The target is Mini-ribonuclease 3 from Bacillota.

Target sequence: MADYLAVSMADDDIKNISALGLAHVGDAVYELMVRTWLCASGRATAKGLHKAAITYVSAPAQARGVQKLLPVLTEEEHAVFRRGRNTRVNSVPRNATLEEYHASTGFETLFGYLWLKNRADRLNELFEIIIGPPTRPTEV

Starting minibinder sequence: SLEEEEDRLLYLGELLVKAMNFYKRQRRLAIMAGDEEKIKKYKDLWVAASKMFAEVMRKYEAVEAQ

Predicted complex (target, then binder):
Amino acid sequence: MADYLAVSMADDDIKNISALGLAHVGDAVYELMVRTWLCASGRATAKGLHKAAITYVSAPAQARGVQKLLPVLTEEEHAVFRRGRNTRVNSVPRNATLEEYHASTGFETLFGYLWLKNRADRLNELFEIIIGPPTRPTEV
Amino acid sequence: SLEEEEDRLLYLGELLVKAMNFYKRQRRLAIMAGDEEKIKKYKDLWVAASKMFAEVMRKYEAVEAQ
Repeated sequence: MADYLAVSMADDDIKNISALGLAHVGDAVYELMVRTWLCASGRATAKGLHKAAITYVSAPAQARGVQKLLPVLTEEEHAVFRRGRNTRVNSVPRNATLEEYHASTGFETLFGYLWLKNRADRLNELFEIIIGPPTRPTEV
Repeated sequence: SLEEEEDRLLYLGELLVKAMNFYKRQRRLAIMAGDEEKIKKYKDLWVAASKMFAEVMRKYEAVEAQ
């Protein structure tokens, strides 16, 4: 019987999943983590849920989250992010909106990948960086 | 009141996030299906929703800051 809360895919199997397939999984994983955190922190009110959507779940918010994560990603994680970000990018994006769209896809691809590799501790580490205070003020 | 306007903008912002997420998911499915008409349709809808979201967020931030 499979354990769908603790999947651990072999490298050969996960390589058969497209970046968009990984993003599809990551979309759900990240939203689950946000909603779980809202309940655990006592913010699961109507206003709290609305604010969390704009603050953490929107594509612009995920793009901001990426900026917090970039300094701490491993080479493997960075490659997964880029694979998702670069899907169906026919040319360099002309505006910030499309850049946020593609960064959001890369973000979700990374979370989907880590989930399917059963890297729950790493998912939690990255999530805490996203919801925590600024990790690297402009002094870097 | 400013509180009522803030709550309205916050609610609208979330509706636009849900719309953008829906359009992104639909475009993703259209790419997997090779449906070029739907790929363009949902990209255009996503861009339109994202512009409205940016405007709502600009107003929300102005109200919040007073």

The structures described here are computed, and every effect on binding is a prediction drawn from those modelled interfaces rather than a measurement.

## Variant 1: R25E

R25, on the binder's first helix, forms a salt bridge with target D27, and R25E reverses its charge. Predicted affinity is about the same, so the starting sequence remains the working design. The glutamate gives up the bridge but hydrogen bonds to target H24, while binder R28 gains a hydrogen bond to target T105. These new bonds may offset the loss.

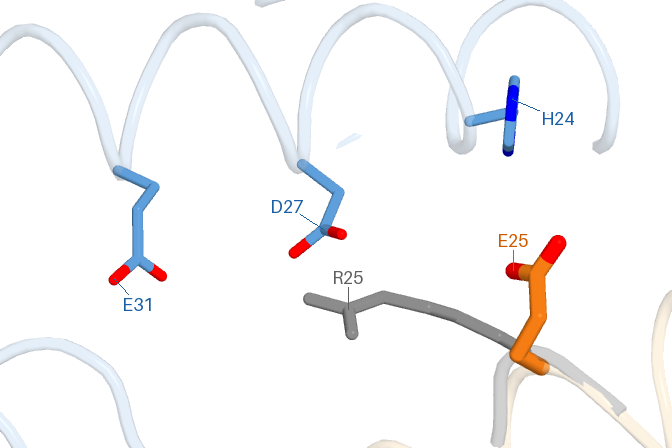
R25E is shown with target H24, D27 and E31, with the old side chain in gray, the new one in orange and target residues in blue. Each close-up shows one of several predicted models, with close polar atoms joined by dashes; the description keeps to bonds found in a majority of the models.

## Variant 2: K24W

Next door, binder K24 lies against target Y101, hydrogen bonds to S104 and pairs with E108. K24W swaps it for a bulky aromatic. Predicted binding is far weaker, and the substitution is dropped. The complex cannot be modelled reliably enough to read new contacts, but tryptophan plausibly fits poorly in a site suited to a slender, positively charged side chain.

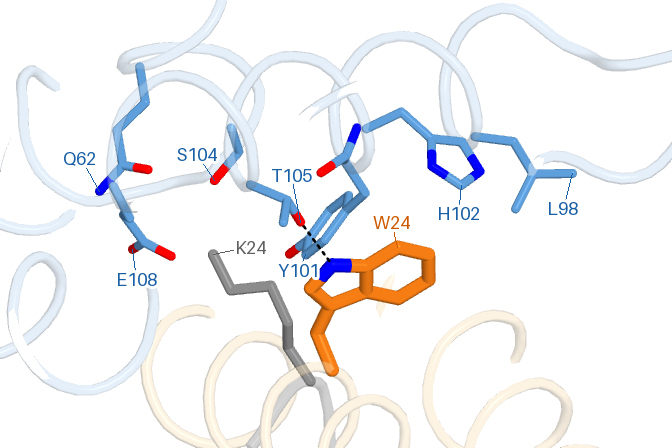
K24W appears among target Q62, L98, Y101, H102, S104, T105 and E108.

## Variant 3: W46F

W46F shrinks an aromatic on the binder's second helix that rests against target T97 and Y101. The change is predicted to be harmless, though without a gain it is not kept. Phenylalanine holds both contacts and also reaches target A59, suggesting that a single ring covers this patch adequately.

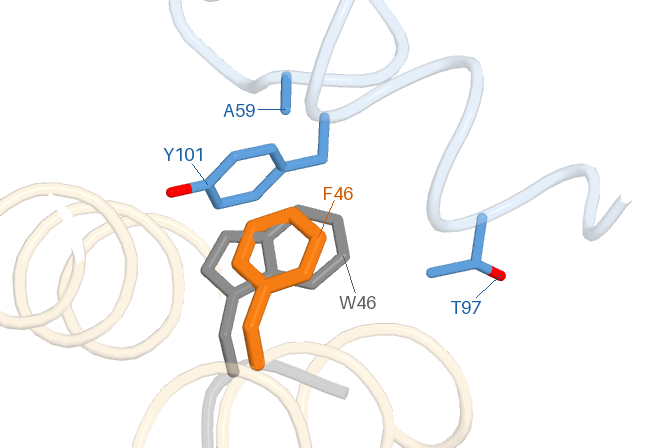
W46F is drawn beside target A59, T97 and Y101.

## Variant 4: F53I

Further along the second helix, binder F53 sits against target I54, S58 and P60. F53I replaces its ring with a branched aliphatic side chain. This variant underperforms badly in silico and is set aside.

Isoleucine makes no lasting contact with the target, and the first helix is affected too. Binder K24 loses target Y101 and S104 and gains a salt bridge to D27, while binder R28 leaves target L20. Such distant changes suggest that the binder settles differently.

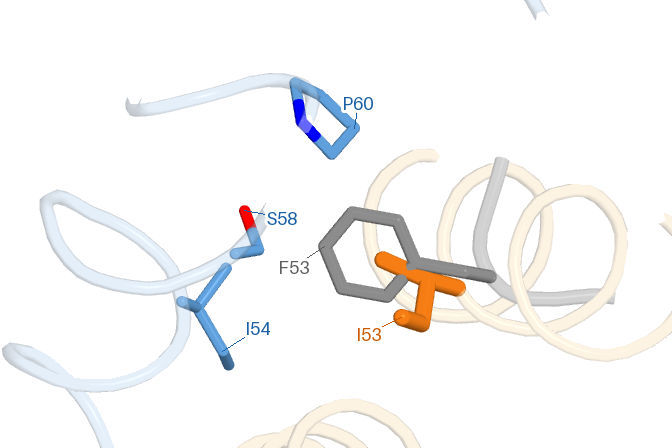
F53I is shown with target I54, S58 and P60.

## Variant 5: F53L

F53L puts leucine in place of the same ring, opposite target I54, S58 and P60. Predicted affinity hardly moves, and F53 stays.

Leucine also lacks a stable target contact, so losing the ring's contacts cannot by itself explain the isoleucine result. Here, however, binder K24 keeps its partners. Isoleucine branches closer to the backbone, which may disturb the helix or its packing in a way that leucine does not.

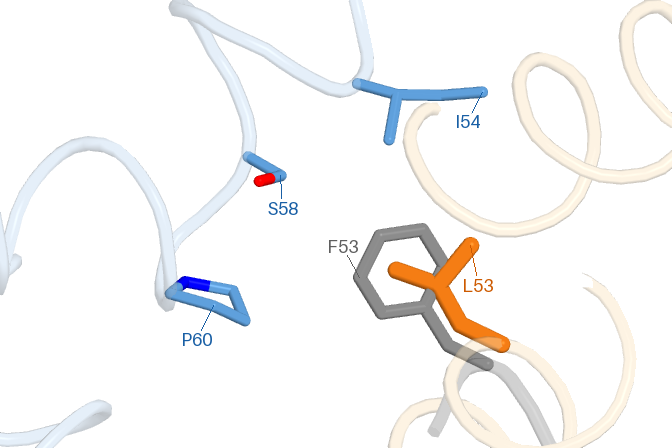
F53L is shown with target I54, S58 and P60.

## Variant 6: K43L

K43, on the binder's second helix, has no consistent partner on the target. K43L makes the position hydrophobic. Predicted affinity is higher, and this becomes the working design. The leucine nestles against target V92 and Y101, while binder K24 fits more closely against target S104 and T105. The likely benefit is burial of a nonpolar patch that the charged lysine left uncovered.

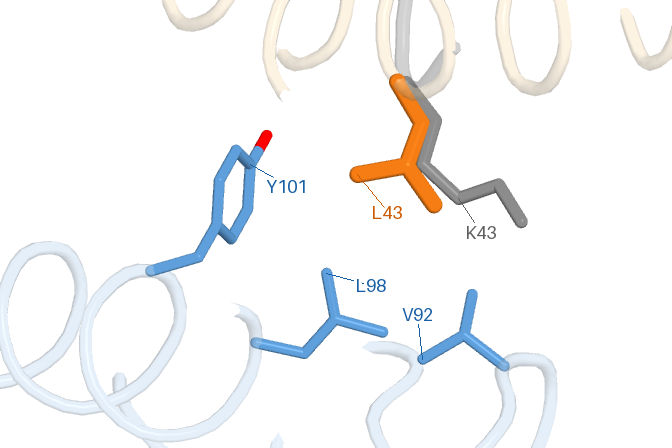
K43L appears next to target V92, L98 and Y101.

## Variant 7: R27K

On the first helix, binder R27 hydrogen bonds to target Y101 and sits near another positive charge, target R88. R27K keeps the charge on a shorter side chain. The substitution is predicted to be harmful, so arginine remains.

Lysine still bonds to Y101 and lies against it, but binder L43 loses its hold on target V92 and Y101. Arginine may help maintain the local arrangement on which that leucine depends.

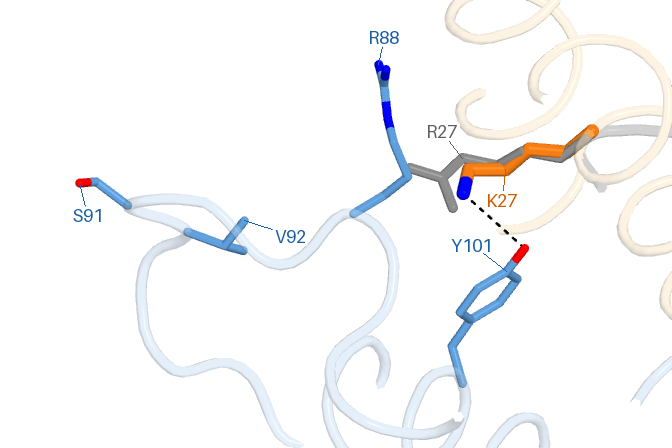
R27K is drawn with target R88, S91, V92 and Y101.

## Variant 8: E14D

Binder E14, on the first helix, hydrogen bonds to target H50 and touches both H50 and A53. E14D shortens it by one methylene group. The variant outperforms the working design in silico and takes its place. Aspartate makes the same contacts as glutamate, so they do not explain the gain.

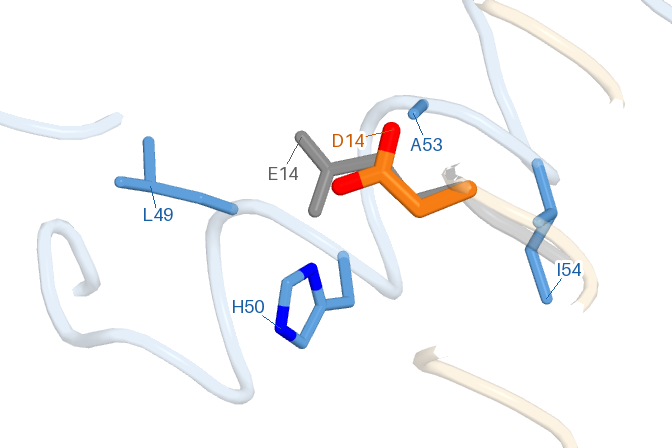
E14D is shown beside target L49, H50, A53 and I54.

## Variant 9: R28H

R28, on the binder's first helix, leans on target L20 and H24, hydrogen bonds to H24 and forms a salt bridge with E108. R28H puts a compact polar ring there. Predicted binding is stronger, and the substitution is carried forward.

Histidine keeps the L20 contact and settles against target T105, to which it hydrogen bonds. Along the same helix, binder N21 gains a hydrogen bond to target D27, and binder V17 reaches target V57. The shorter side chain may let the helix seat better, outweighing the lost salt bridge.

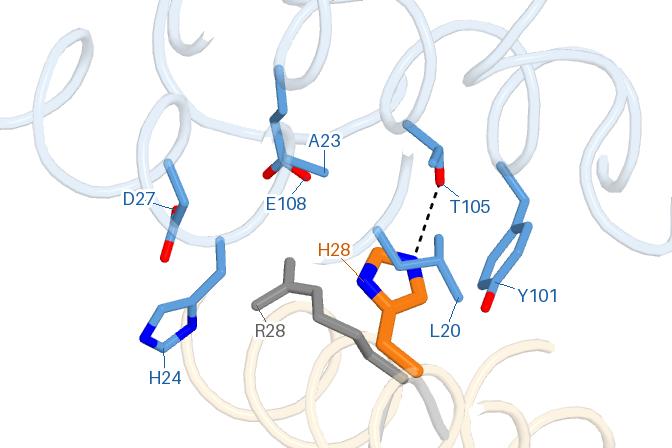
R28H appears among target L20, A23, H24, D27, Y101, T105 and E108.

## Variant 10: V47Y

Binder V47, on the second helix, only grazes target L98. V47Y gives it a much larger side chain. Predicted affinity is essentially unchanged, and valine stays. Tyrosine lies against target T97 and L98, but this extra contact may be too peripheral to matter.

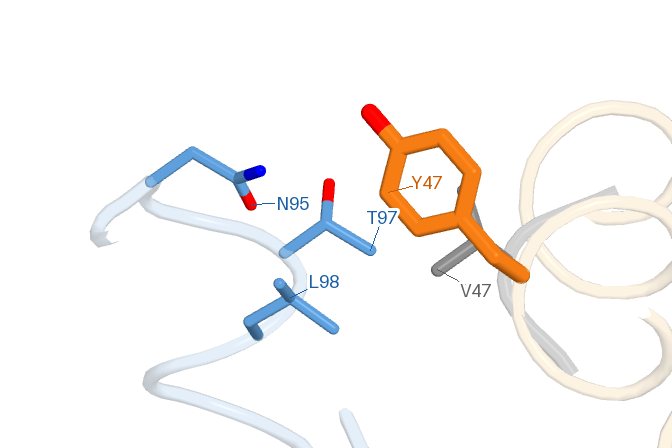
V47Y is drawn near target N95, T97 and L98.

## Variant 11: Y60F

Y60F removes the hydroxyl from a tyrosine late in the binder's second helix that just brushes target K51. The two designs perform alike in silico, so the working design stands. Phenylalanine has no persistent target contact, consistent with the hydroxyl contributing little.

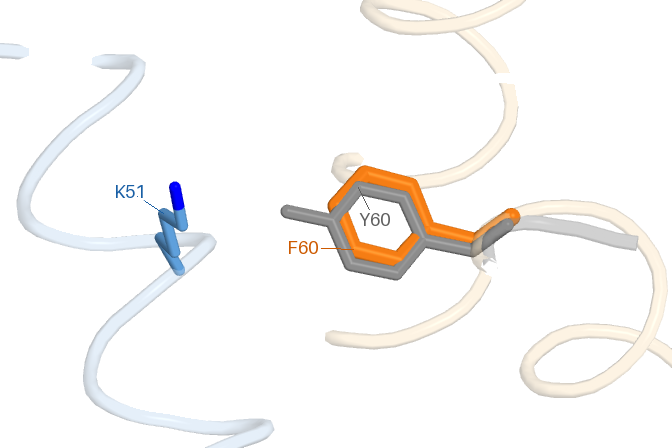
Y60F is shown with target K51.

## Variant 12: I31P

Near the end of the first helix, binder I31 rests on target L20 and R88. With I31P, predicted affinity is far lower, and the variant is discarded.

Proline touches target V89 instead, while binder H28 loses target T105 and binder M32 loses target L20. Proline lacks the backbone NH needed for helical hydrogen bonding, so it probably distorts this turn and displaces its neighbors.

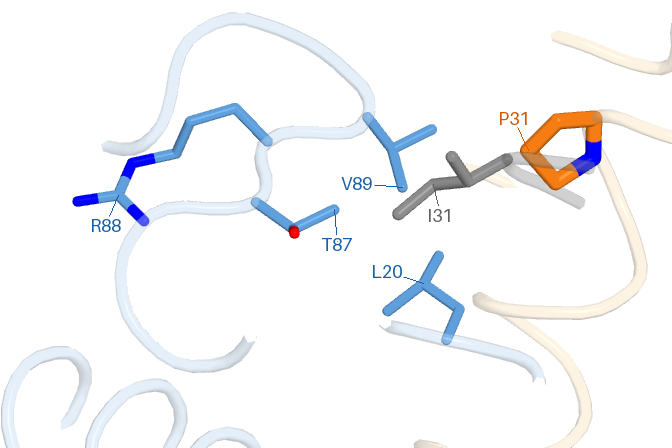
I31P appears beside target L20, T87, R88 and V89.

## Variant 13: K24I

Binder K24 still meets target Y101, S104 and E108. K24I replaces it with a shorter, uncharged side chain. Predicted binding weakens, and lysine is retained.

Isoleucine keeps the Y101 contact but can make neither the hydrogen bond to S104 nor the salt bridge to E108. Binder N21 also loses its bond to target D27. Together with K24W, this suggests that hydrophobic contact cannot stand in for lysine's charged tip.

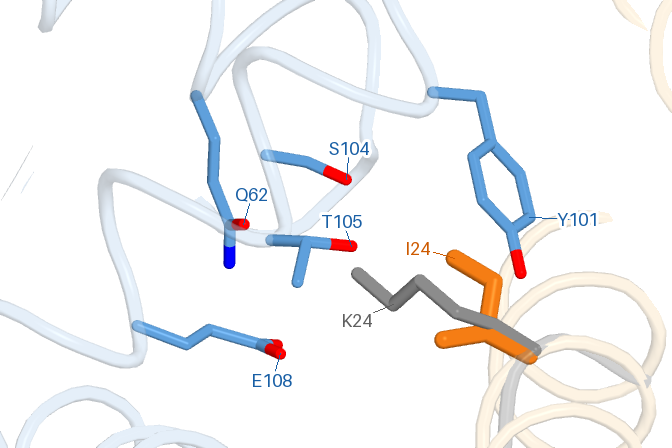
K24I is drawn with target Q62, Y101, S104, T105 and E108.

## Variant 14: G13L

G13, in the binder's first helix, makes only glancing contact with target I54. G13L adds a nonpolar side chain. The substitution is predicted to be neutral and is not adopted. Leucine does reach I54, but binder F53 loses target S58 and binder E64 loses its salt bridge to target K51, so gains and losses may cancel.

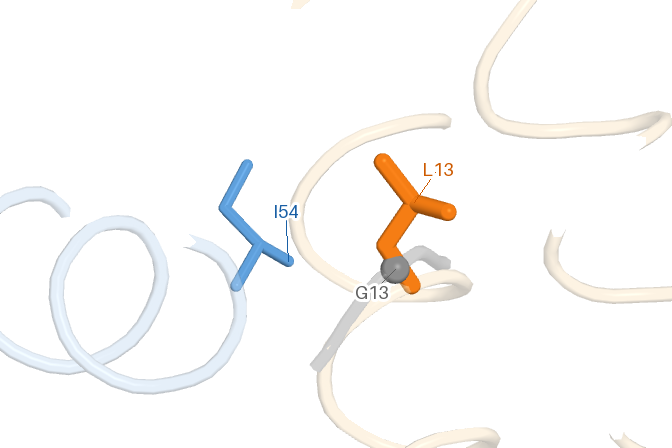
G13L is shown next to target I54.

## Variant 15: W46Q

W46Q exchanges the binder tryptophan covering target T97 and Y101 for a flexible polar amide. It underperforms in silico, leaving the working design as it is.

Glutamine touches only Y101, and binder L43 loses its own contact with that residue. On the first helix, binder V17 and N21 part from target V57 and D27. Since phenylalanine was tolerated earlier, a broad nonpolar face seems to be what matters here.

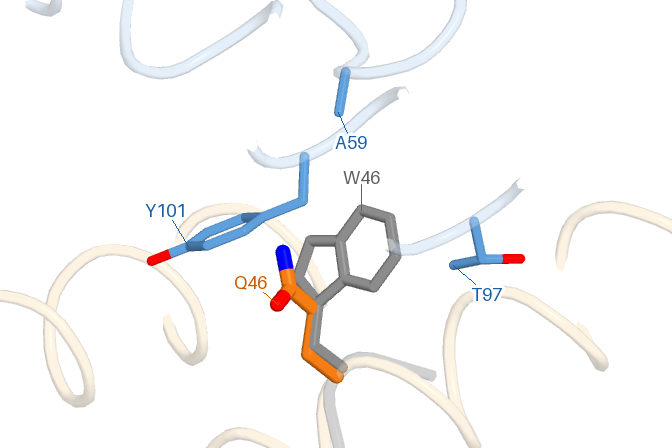
W46Q appears with target A59, T97 and Y101.

## Variant 16: H28L

Binder H28 touches target L20 and T105 and hydrogen bonds to the latter. H28L substitutes a nonpolar residue of similar size. Predicted affinity is lower, so histidine stays. Leucine contacts target L20 and H24 but loses T105 altogether. Histidine's advantage therefore probably involves its polar ring as well as its compactness.

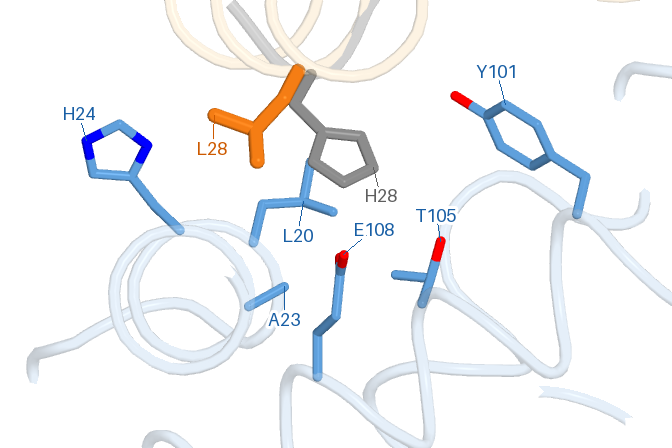
H28L is drawn among target L20, A23, H24, Y101, T105 and E108.

## Variant 17: D14Y

Binder D14 sits against target H50 and A53, with a hydrogen bond to H50. D14Y replaces the small acid with a large aromatic. Predicted binding is about as strong as before, and aspartate is kept.

Tyrosine touches both residues without the hydrogen bond, while binder L10 gains contact with H50. Either the bond is dispensable or added packing makes up for it.

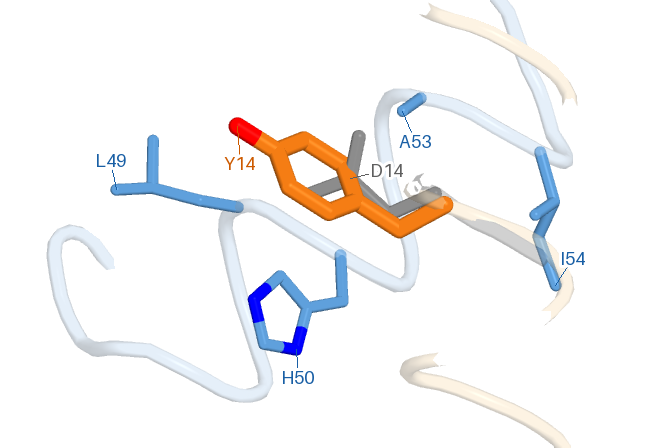
D14Y is shown with target L49, H50, A53 and I54.

## Variant 18: E64Q

Near the binder's C terminus, E64 forms a salt bridge with target K51. E64Q removes the charge while preserving the shape. This is predicted to be neither helpful nor harmful, and it is not carried forward. Glutamine has no regular target partner, suggesting that this outlying bridge is worth little, perhaps because water competes for both charges.

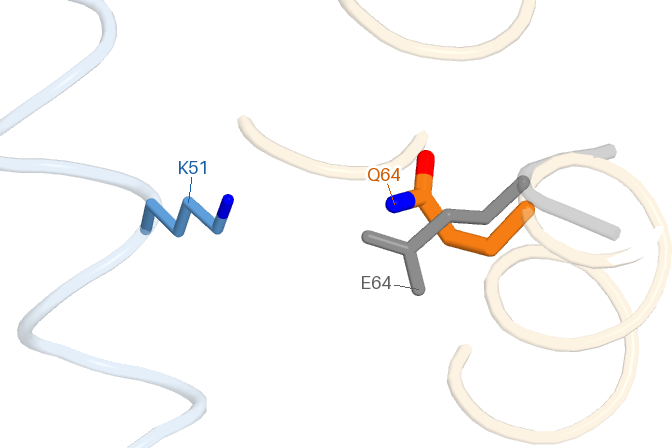
E64Q appears beside target K51.

## Variant 19: G13E

G13E places an acid at the binder glycine that skims target I54. Predicted affinity falls, and glycine remains.

Glutamate reaches I54, but binder D14, V17 and F53 lose contact with target A53, V57 and S58, respectively. Leucine was tolerated here, so the likelier problem is charge against a nonpolar surface rather than size alone.

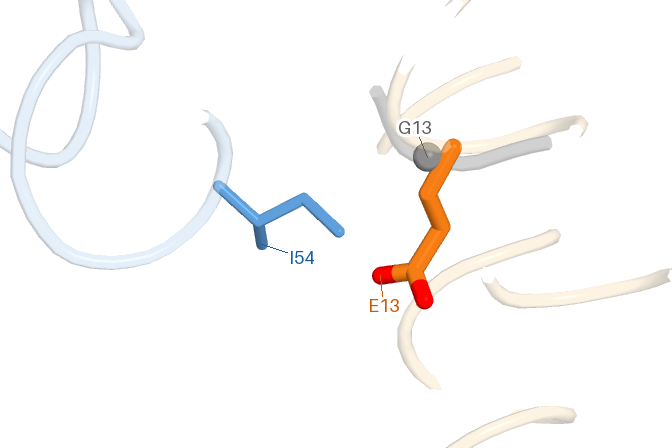
G13E is drawn next to target I54.

## The final design

The best design overall combines K43L, E14D and R28H. Its predicted binding is far stronger than that of the starting sequence, and its interface is modelled with confidence.

Final sequence: SLEEEEDRLLYLGDLLVKAMNFYKRQRHLAIMAGDEEKIKKYLDLWVAASKMFAEVMRKYEAVEAQ

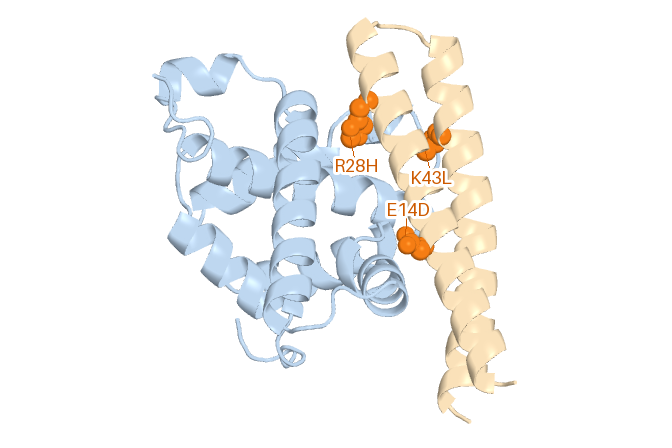
The final complex is shown with the target in pale blue, the binder in pale orange and the side chains changed by K43L, E14D and R28H as orange spheres.

## What this target wants from a binder

The predictions favor a polar center on the binder's first helix. Lysine at 24 engages target Y101, S104 and E108, histidine at 28 meets L20 and T105, and arginine is preferred to lysine at 27, beside Y101. Binder I31 continues the helix over target L20 and R88. At binder position 14, facing target H50, aspartate is favored over glutamate, though tyrosine does about as well as aspartate.

On the second helix, they favor nonpolar cover around target Y101, with leucine at binder position 43 and an aromatic at 46. Binder position 53, near target I54, accepts phenylalanine or leucine. The substitutions at binder positions 25, 47, 60 and 64 make little predicted difference.

The choices predicted to cost the binder most are tryptophan at 24, proline at 31 and isoleucine at 53. The predictions also argue against isoleucine at 24 or leucine at 28, which give up polar bonds, and against glutamate at 13 or glutamine at 46, which bring polar groups to largely nonpolar surfaces.